# Fitting a nanobody to ribosome-binding factor A

The nanobody in this study covered a surface of ribosome-binding factor A from Nitrospirota made up of one face of a helix, the loop that follows it, a short stretch of strand and part of a second loop. Such a patch offers side chains to pack against and backbone groups to hydrogen bond with.

Target sequence: MSFAVQEYKRTNRIGDQIKMEVADILTTKIRDPRIGFVTVTSVEVSDDLKHAKIFVTVQKDQDAKQAFMGLRKATGFVRAELSRRLQIRRVPEVAFLPDESTEKISHILDLLDRIEKEKR

Starting nanobody: EVQLVESGGGLVQAGGSLRLSCAASGRTSGIGIMGWFRQAPGKERTFVARIMVSLGLTYYADSVKGRFTISRDNAKNTVYLQMNSLKPEDTAIYYCAALAYVSRGNYRIYWGQGTQVTVSS

Here is the predicted structure of the unmutated complex.
């Protein structure tokens, strides 16, 4: 039990820490008005720690495209904030990616909404 | 847990005004963003306005800019939506939403039960 719990904690720590810090940065520090109701769902860090993929969901609304434009413009600011918060020698390059392929929002959202209504 | 309770909905004539309130209770210290969405009959829920709690920054959907104003009473954990120059197309259930910290990088969106706004011509 202790060994399995320790391995789980090690594999999650770097990604979990980045997730924690990015979620706070996006919610409390970002001044871009296009970024609003956005949640970080997961972070994937490359084995060499040079790249971090930050997966986000944008609350279903008419401004999802604007939210991702704002996120893309915010990558430099987010990386700078991570540099101040993390105690690692190399801060990864960050990229914001849609968790559920938001670029095809109407089609995918329609399918998910239909499935949700059928489950009810 | 965050609970949101909307109030102030009702029936109003076109051109009139209405002020919605949303009181937050529970673990309110972790709320970072509050806002309003609306859902007209047979339509998907859409964004209306939001305010960032710490910075006071506001953002509005294009359809309501200049007519609606979101504000916050810091002392009471309450946000308001002042709706002026109301139109029949503003008729909807208005939902309060809050984006709030839950744990270790997890933020969650909490929803109120909604309040009906009906604008008659």
């Amino acid at each position: 039990m202790s060994f399995a719990v320790q391995e789980y904690k090690r594999t999650n720590r770097i990604g979990d820490q980045i997730k924690m810090e990015v979620a706070d940065i996006l919610t409390t520090k970002i001044r871009d008005p296009r970024i609003g109701f956005v949640t970080v769902t997961s972070v994937e860090v490359s084995d060499d720690l040079k790249h971090a993929k930050i997966f986000v969901t944008v609350q279903k609304d008419q401004d999802a495209k604007q939210a991702f434009m704002g996120l893309r413009k915010a990558t430099g600011f987010v990386r700078a904030e991570l540099s101040r918060r993390l105690q690692i020698r190399r801060v990864p390059e960050v990229a914001f990616l849609p968790d559920e392929s938001t670029e095809k929002i109407s089609h995918i959202l329609d399918l998910l909404d239909r499935i949700e209504k059928e489950k009810r | 847990e965050v609970q949101l309770v909307e109030s102030g909905g009702g029936l109003v004539q076109a051109g009139g005004s209405l002020r919605l309130s949303c009181a937050a209770s529970g673990r309110t210290s972790g709320i970072g963003i509050m806002g309003w969405f609306r859902q007209a009959p047979g339509k998907e829920r859409t964004f209306v306005a939001r305010i960032m709690v710490s910075l006071g920054l506001t953002y509005y959907a294009d359809s309501v800019k200049g007519r609606f104003t979101i504000s916050r009473d810091n002392a009471k954990n309450t946000v308001y939506l002042q709706m002026n120059s109301l139109k029949p197309e503003d008729t909807a259930i208005y939902y309060c939403a809050a984006l709030a910290y839950v744990s270790r990088g997890n933020y969650r969106i909490y929803w109120g039960q909604g309040t009906q706004v009906t604008v008659s011509s």

All structures were computed, and every effect on binding comes from a calculated assessment of the interface rather than from an experiment. Residues are numbered sequentially along each chain, not by an antibody scheme. Each round mutated the running best and was compared with it.

## Round 1: Tyr101 to Phe and Tyr107 to Gln

Both mutations lay in the binder's CDR3. Tyr101 had no consistent contact with the target, while Tyr107 lay against Ala23, Asp24 and Thr27 of the target helix and hydrogen bonded to Asp24.

The double mutant was predicted to bind more tightly and became the running best. Phe101 now covered target Ala23 and Asp24, and Gln107 touched Ala23. In CDR2, Met52 and Ser54 gained contacts with target Thr27 and Thr28, respectively. The less polar ring may have suited this helix face, but neither mutation can be credited alone.

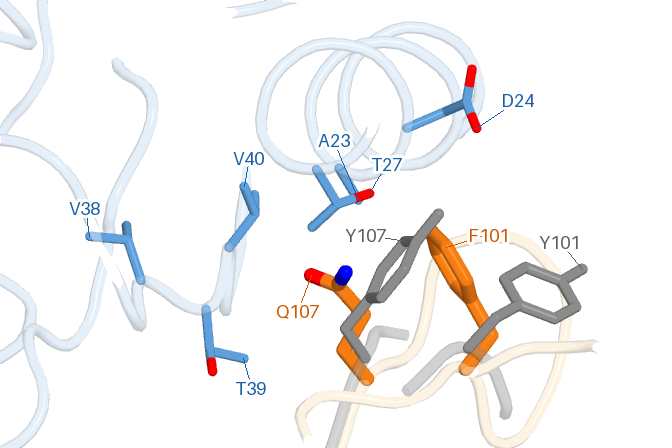
Tyr101 to Phe and Tyr107 to Gln, with old side chains in gray, new ones in orange and target residues, including Ala23, Asp24 and Thr27, in blue. Here and below, any dashes link polar atoms that lie close in one sampled model; the description keeps to bonds found in a majority of the models.

## Round 2: Gly32 to Met and Arg50 to Ile

Gly32 in CDR1 only grazed target Thr27. Arg50 in CDR2 hydrogen bonded to the backbone of target Pro33 and rested on Gly36 and Phe37.

The modelled interface deteriorated sharply. The variant could not be placed reliably on the target, so no new contacts could be read, and the effects of the two mutations could not be separated.

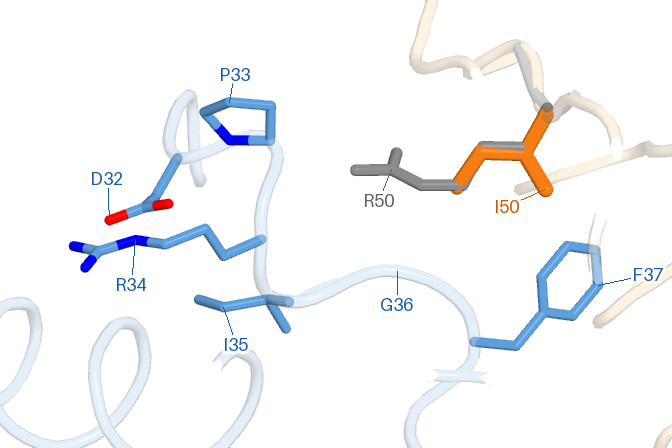
Arg50 to Ile near target Pro33, Gly36 and Phe37, with the variant superimposed on the earlier pose.

## Round 3: Arg50 to Leu

Binder Arg50, with its hydrogen bond to the target loop, was next mutated alone.

The predicted effect was strongly negative, and again no trustworthy pose emerged. Leucine offers a hydrocarbon surface but no side-chain hydrogen bond donor, which suggests that arginine's polar tip or its reach mattered.

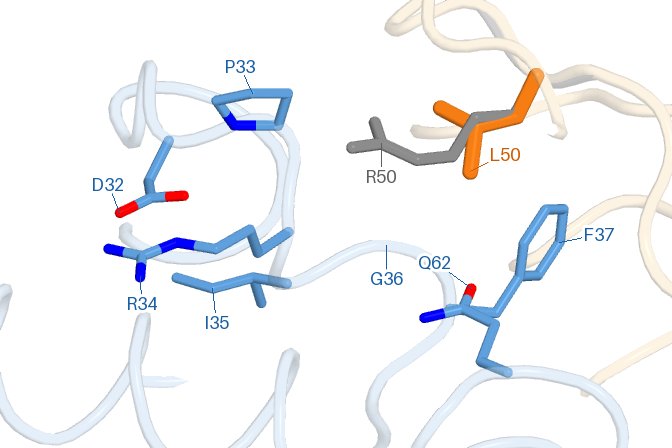
Arg50 to Leu beside target Asp32 through Phe37, with the variant overlaid on the earlier pose.

## Round 4: Leu99 to Ile

Leu99 in CDR3 lay against target Phe37.

Its isomer came out far behind in the prediction, with no dependable binding geometry. Isoleucine is similarly hydrophobic but branches at the beta carbon, next to the backbone, so shape was the likely problem.

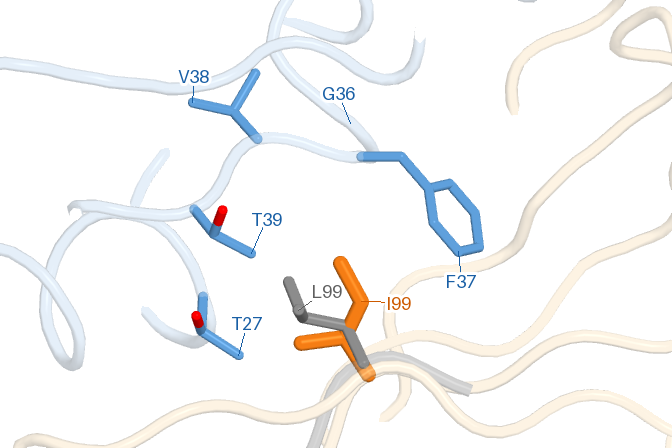
Leu99 to Ile near target Gly36, Phe37 and Val38.

## Round 5: Leu99 to Val

The same binder leucine, a partner of target Phe37, was shortened to valine.

This variant was predicted to bind much more weakly, and its placement was uncertain. Valine is also beta-branched, so both replacements may have failed to present leucine's forked tip to the aromatic ring.

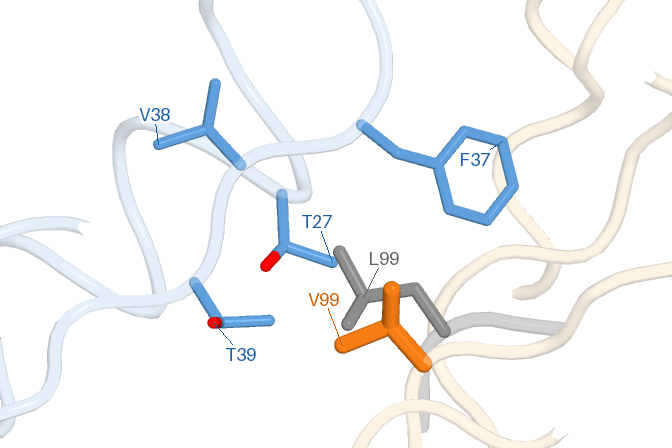
Leu99 to Val with target Thr27, Phe37, Val38 and Thr39.

## Round 6: Arg50 to Ala and Leu55 to Ile

In CDR2, Arg50 contacted target Pro33, Gly36 and Phe37, while Leu55 leaned on target Lys29 and Arg31.

The modelled interaction became much weaker, leaving no reliable pose. Loss of the arginine would fit round 3, although a contribution from Ile55 could not be excluded.

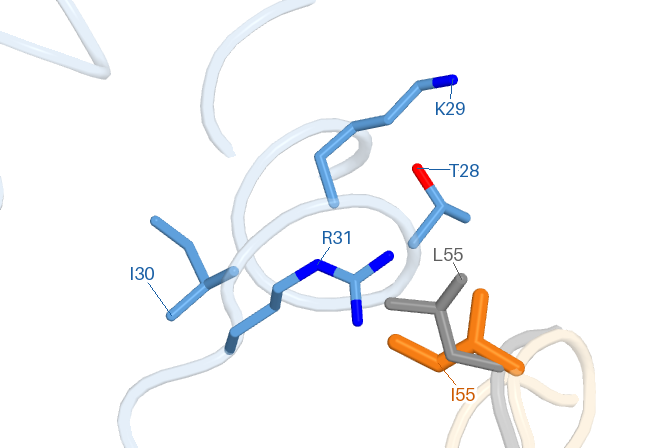
Leu55 to Ile near target Lys29 and Arg31, with the variant placed on the earlier pose.

## Round 7: Ser54 to Phe

Ser54 in CDR2 touched target Thr28, near the end of the helix, and hydrogen bonded to its backbone.

The modelled interface improved, and Phe54 was carried forward. The ring gave up the hydrogen bond but stayed against Thr28, perhaps burying more of it. Neighbouring changes may also have helped: binder Arg50 bonded to the backbone of target Ile35, and binder Phe101 and Gln107 engaged target Thr27. Binder Met52, meanwhile, lost its packing against the helix.

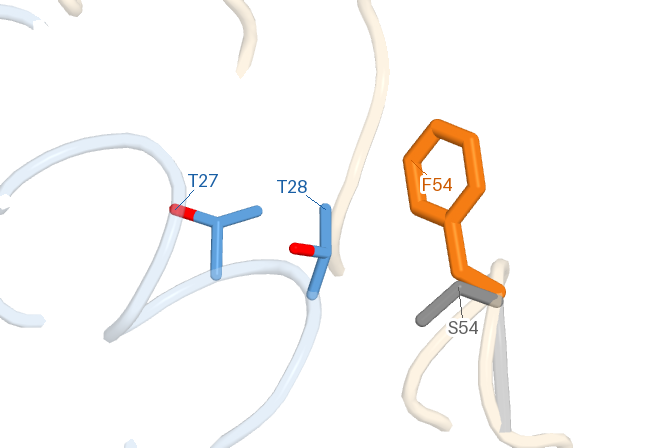
Ser54 to Phe beside target Thr27 and Thr28.

## Round 8: Gly105 to Thr

Gly105 in CDR3 made only glancing contact with target Lys19, Met20, Ala23 and Val40.

The mutant came out behind in the prediction. Thr105 touched target Met20 and bonded to Lys19 through its own backbone, and binder Phe101 traded target Thr27 for Asp24. The salt bridge from binder Arg104 to target Glu21 disappeared, as did the hydrogen bond from binder Gln107 to target Thr27. A branched residue in place of a flexible glycine probably reshaped the loop at its neighbours' expense.

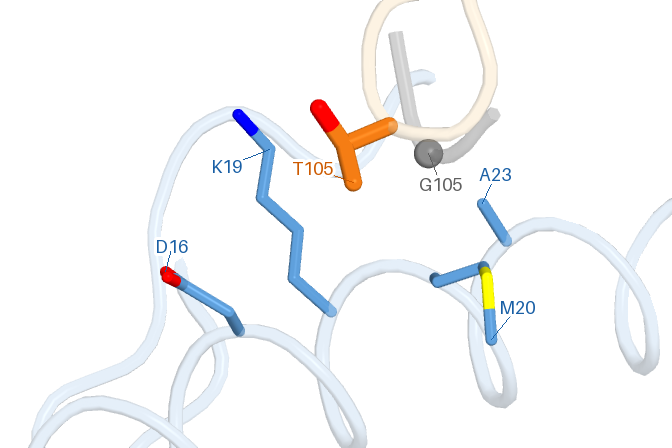
Gly105 to Thr facing target Asp16, Lys19, Met20 and Ala23.

## Round 9: Met52 to Arg

Met52 in CDR2 now merely brushed target Leu26, Thr27 and Ile30, where the helix gives way to the loop.

Arginine made the modelled interaction stronger and joined the running best. It lay against target Ile30 and hydrogen bonded to the backbones of Leu26, Thr27, Ile30 and Ile35, taking over the last from binder Arg50. The C-terminal end of a helix exposes carbonyl oxygens, which probably suited the positively charged, donor-rich guanidinium group. Farther away, binder Phe37 reached target Gln62, and binder Trp111 left target Gln59.

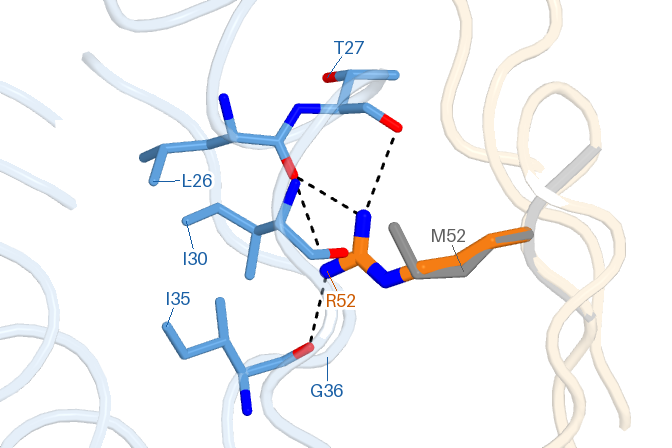
Met52 to Arg among target Leu26, Thr27, Ile30 and Ile35, with the old binder superimposed on the new pose.

## Round 10: Gly32 to Leu

Gly32 in CDR1, scarcely in contact with target Thr27, was this time mutated by itself.

Predicted binding weakened greatly. Leu32 did pack against Thr27, but binder Arg52 lost its hold on target Ile30, and binder Leu55 parted from target Lys29. The added bulk may have pushed CDR2 away from the end of the helix.

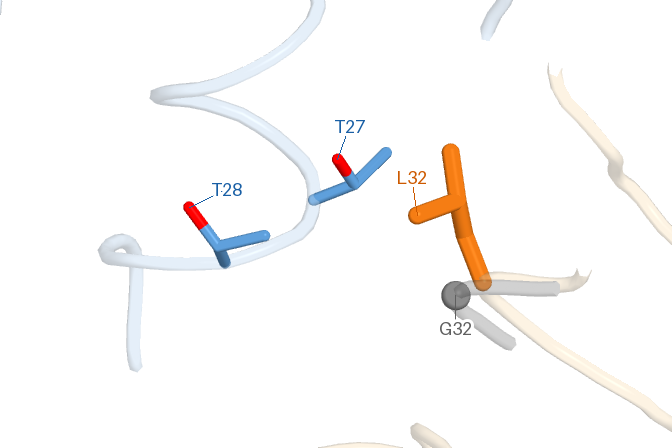
Gly32 to Leu next to target Thr27 and Thr28.

## Round 11: Ile109 to Val

Ile109 in CDR3 rested on target Phe37 and Gln59.

The prediction was essentially unchanged, and the running best kept isoleucine. Valine reached the same partners, so the extra carbon appeared dispensable.

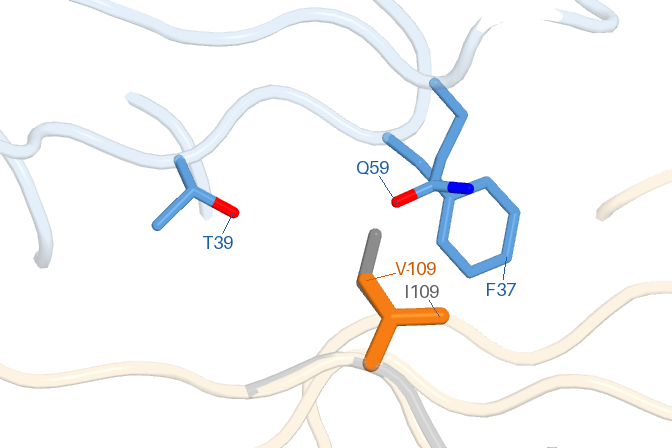
Ile109 to Val with target Phe37, Thr39 and Gln59.

## Round 12: Arg52 to Phe

Binder Arg52 linked the backbones of target Leu26, Thr27, Ile30 and Ile35.

With phenylalanine, the modelled interface deteriorated markedly. The ring settled against target Pro33, and the backbone of binder Gly105 lost a hydrogen bond to target Lys19. Nonpolar packing apparently could not replace arginine's hydrogen bonds.

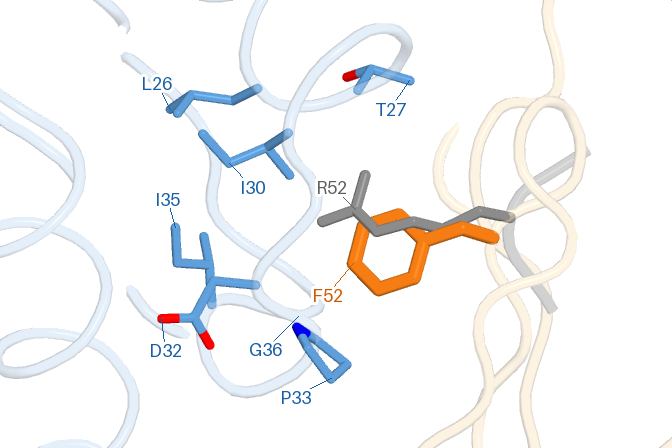
Arg52 to Phe near target Leu26, Ile30, Pro33 and Ile35.

## Round 13: Leu99 to Val

The mutation from round 5 recurred in a binder now carrying Phe54 and Arg52, where Leu99 still met target Phe37.

The predicted effect was negative, though less severe than before. Val99 kept contact with Phe37, but hydrogen bonds from binder Phe47 to target Asp61 and from binder Gly105 to target Lys19 were lost, along with packing against target Gln62. The shorter side chain may have tilted the binder, with the revised CDR2 limiting the damage.

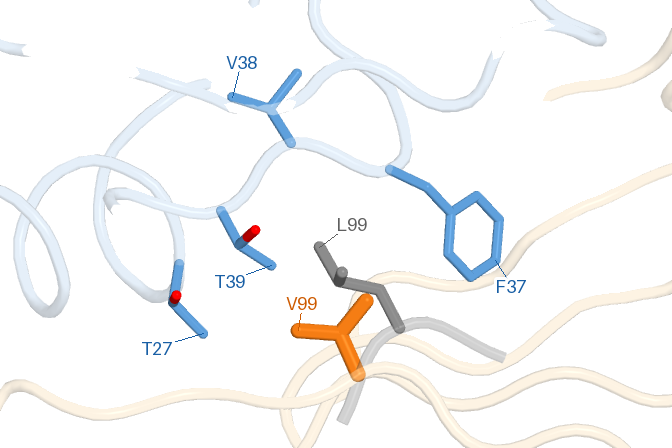
Leu99 to Val beside target Phe37, Val38 and Thr39.

## Round 14: Gly30 to Ser

Gly30 in CDR1 had no persistent partner on the target.

The variant came out level in the prediction and was not retained. Serine found no steady partner either, consistent with a position outside the interface.

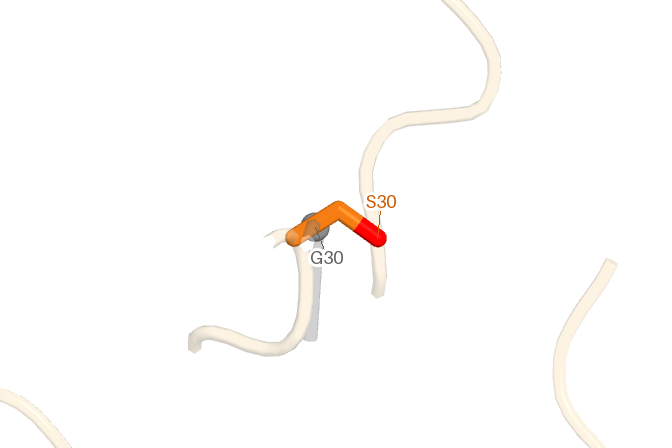
Gly30 to Ser, with no target residue near enough to be drawn.

## Round 15: Ala97 to Met

Ala97, at the base of CDR3, sat against target Phe37.

The mutant was predicted to bind far more weakly. Met97 reached target Gln59 as well as Phe37, but the binder framework lost contacts with target Asp61 and Gln62, and binder Arg52 lost its bond to target Ile30. Methionine probably acted as a wedge in a space suited to a methyl group.

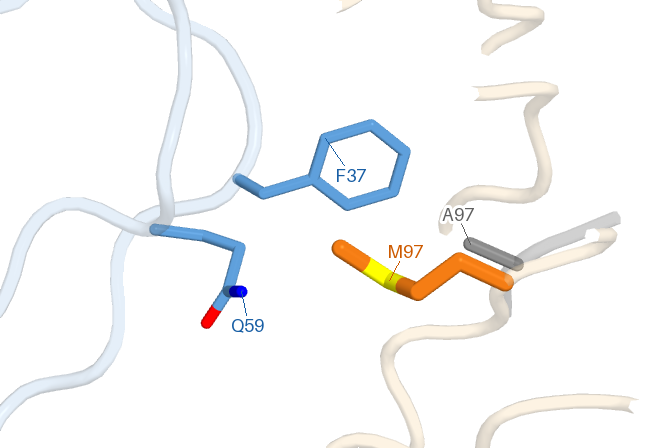
Ala97 to Met near target Phe37 and Gln59.

## Round 16: Tyr59 to Asp

Tyr59 in CDR2 lay on target Pro33 and hydrogen bonded to the backbone of target Arg31.

Predicted binding hardly moved, so tyrosine stayed. Asp59 kept the Pro33 contact without the hydrogen bond. Binder Arg52 switched a backbone bond from target Thr27 to Asp32, and framework contacts with target Asp61 and Gln62 were lost. The contacts do not explain why these losses cost so little.

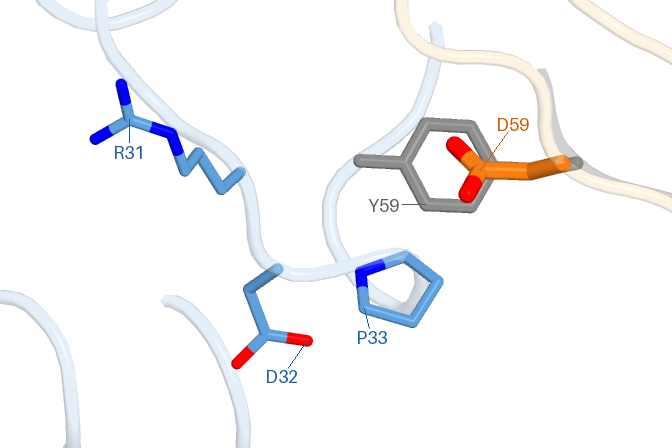
Tyr59 to Asp alongside target Arg31, Asp32 and Pro33.

## Round 17: Tyr59 to Arg

The same binder tyrosine, touching target Arg31 and Pro33, was exchanged for a positively charged residue.

This variant fell far behind in the prediction. Arg59 moved to target Arg34, and although new contacts formed elsewhere, binder Phe47, Arg52 and Leu55 lost interactions with target Asp61, Ile30 and Lys29, respectively. Since aspartate was tolerated, repulsion from target Arg31 and Arg34 is a plausible cause.

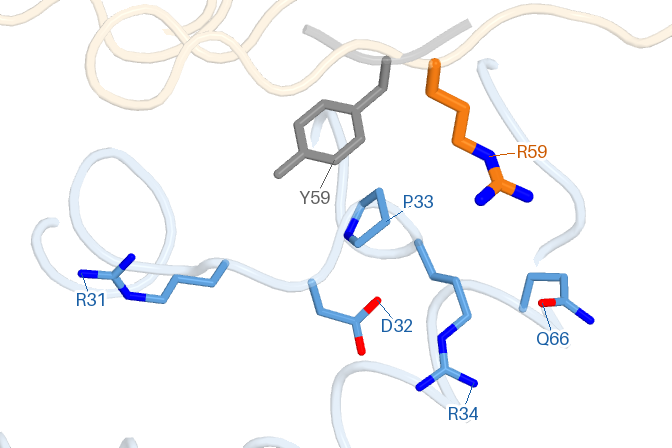
Tyr59 to Arg near target Arg31, Pro33 and Arg34.

## Round 18: Arg52 to Tyr

Binder Arg52, bonded to the target backbone across the junction of helix and loop, was replaced by tyrosine.

The modelled interaction grew much weaker. Tyr52 lay against target Pro33 and bonded to the backbones of Pro33, Ile35 and Gly36, but not to Leu26, Thr27 or Ile30. Like phenylalanine, it abandoned the helix end, suggesting that the site favored arginine's charge and geometry over hydrogen bonding in general.

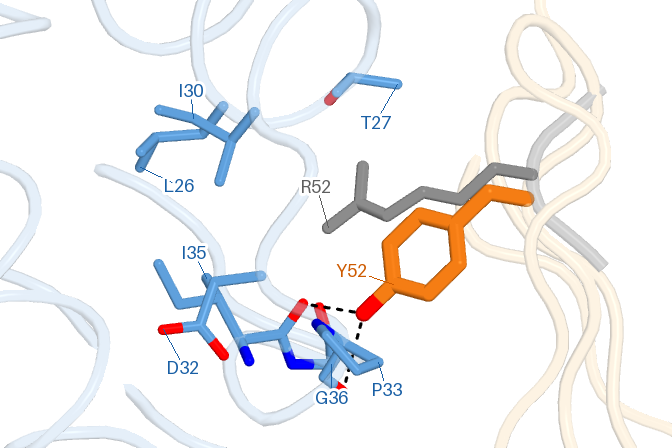
Arg52 to Tyr among target Ile30, Pro33, Ile35 and Gly36.

## The final design

The best design overall was that of round 9, carrying Met52 to Arg, Ser54 to Phe, Tyr101 to Phe and Tyr107 to Gln. It was predicted to bind far more tightly than the starting nanobody, and its interface was modelled with confidence.

Final nanobody: EVQLVESGGGLVQAGGSLRLSCAASGRTSGIGIMGWFRQAPGKERTFVARIRVFLGLTYYADSVKGRFTISRDNAKNTVYLQMNSLKPEDTAIYYCAALAFVSRGNQRIYWGQGTQVTVSS

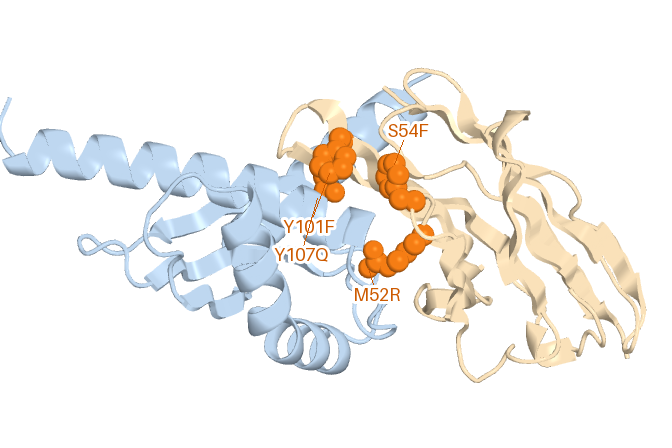
The final complex, with the target in pale blue, the binder in pale orange and the mutated side chains as orange spheres.

## What this target wants from a binder

The predictions favor arginines at binder positions 50 and 52, where they can donate hydrogen bonds to the target backbone at the helix end and in the following loop. Around target Phe37, they favor a closely fitted hydrophobic cluster: a small alanine at binder position 97, leucine at 99 and isoleucine or valine at 109. Binder Ile33 and Phe37 complete this cluster but were never varied.

Along the helix, the predictions favor phenylalanine at binder position 54 and the combination of Phe101 with Gln107. Modelled salt bridges from binder Arg104 to target Glu21 and from binder Arg45 to target Asp61 flank the site, though neither arginine was tested.

The predictions argue against nonpolar replacements for binder Arg50, aromatic rings at 52, beta branching at 99, added bulk at 32, 97 or 105, and positive charge at 59. Several of these mutations made a new local contact while disrupting others, so each side chain is best judged by its effect on the whole interface.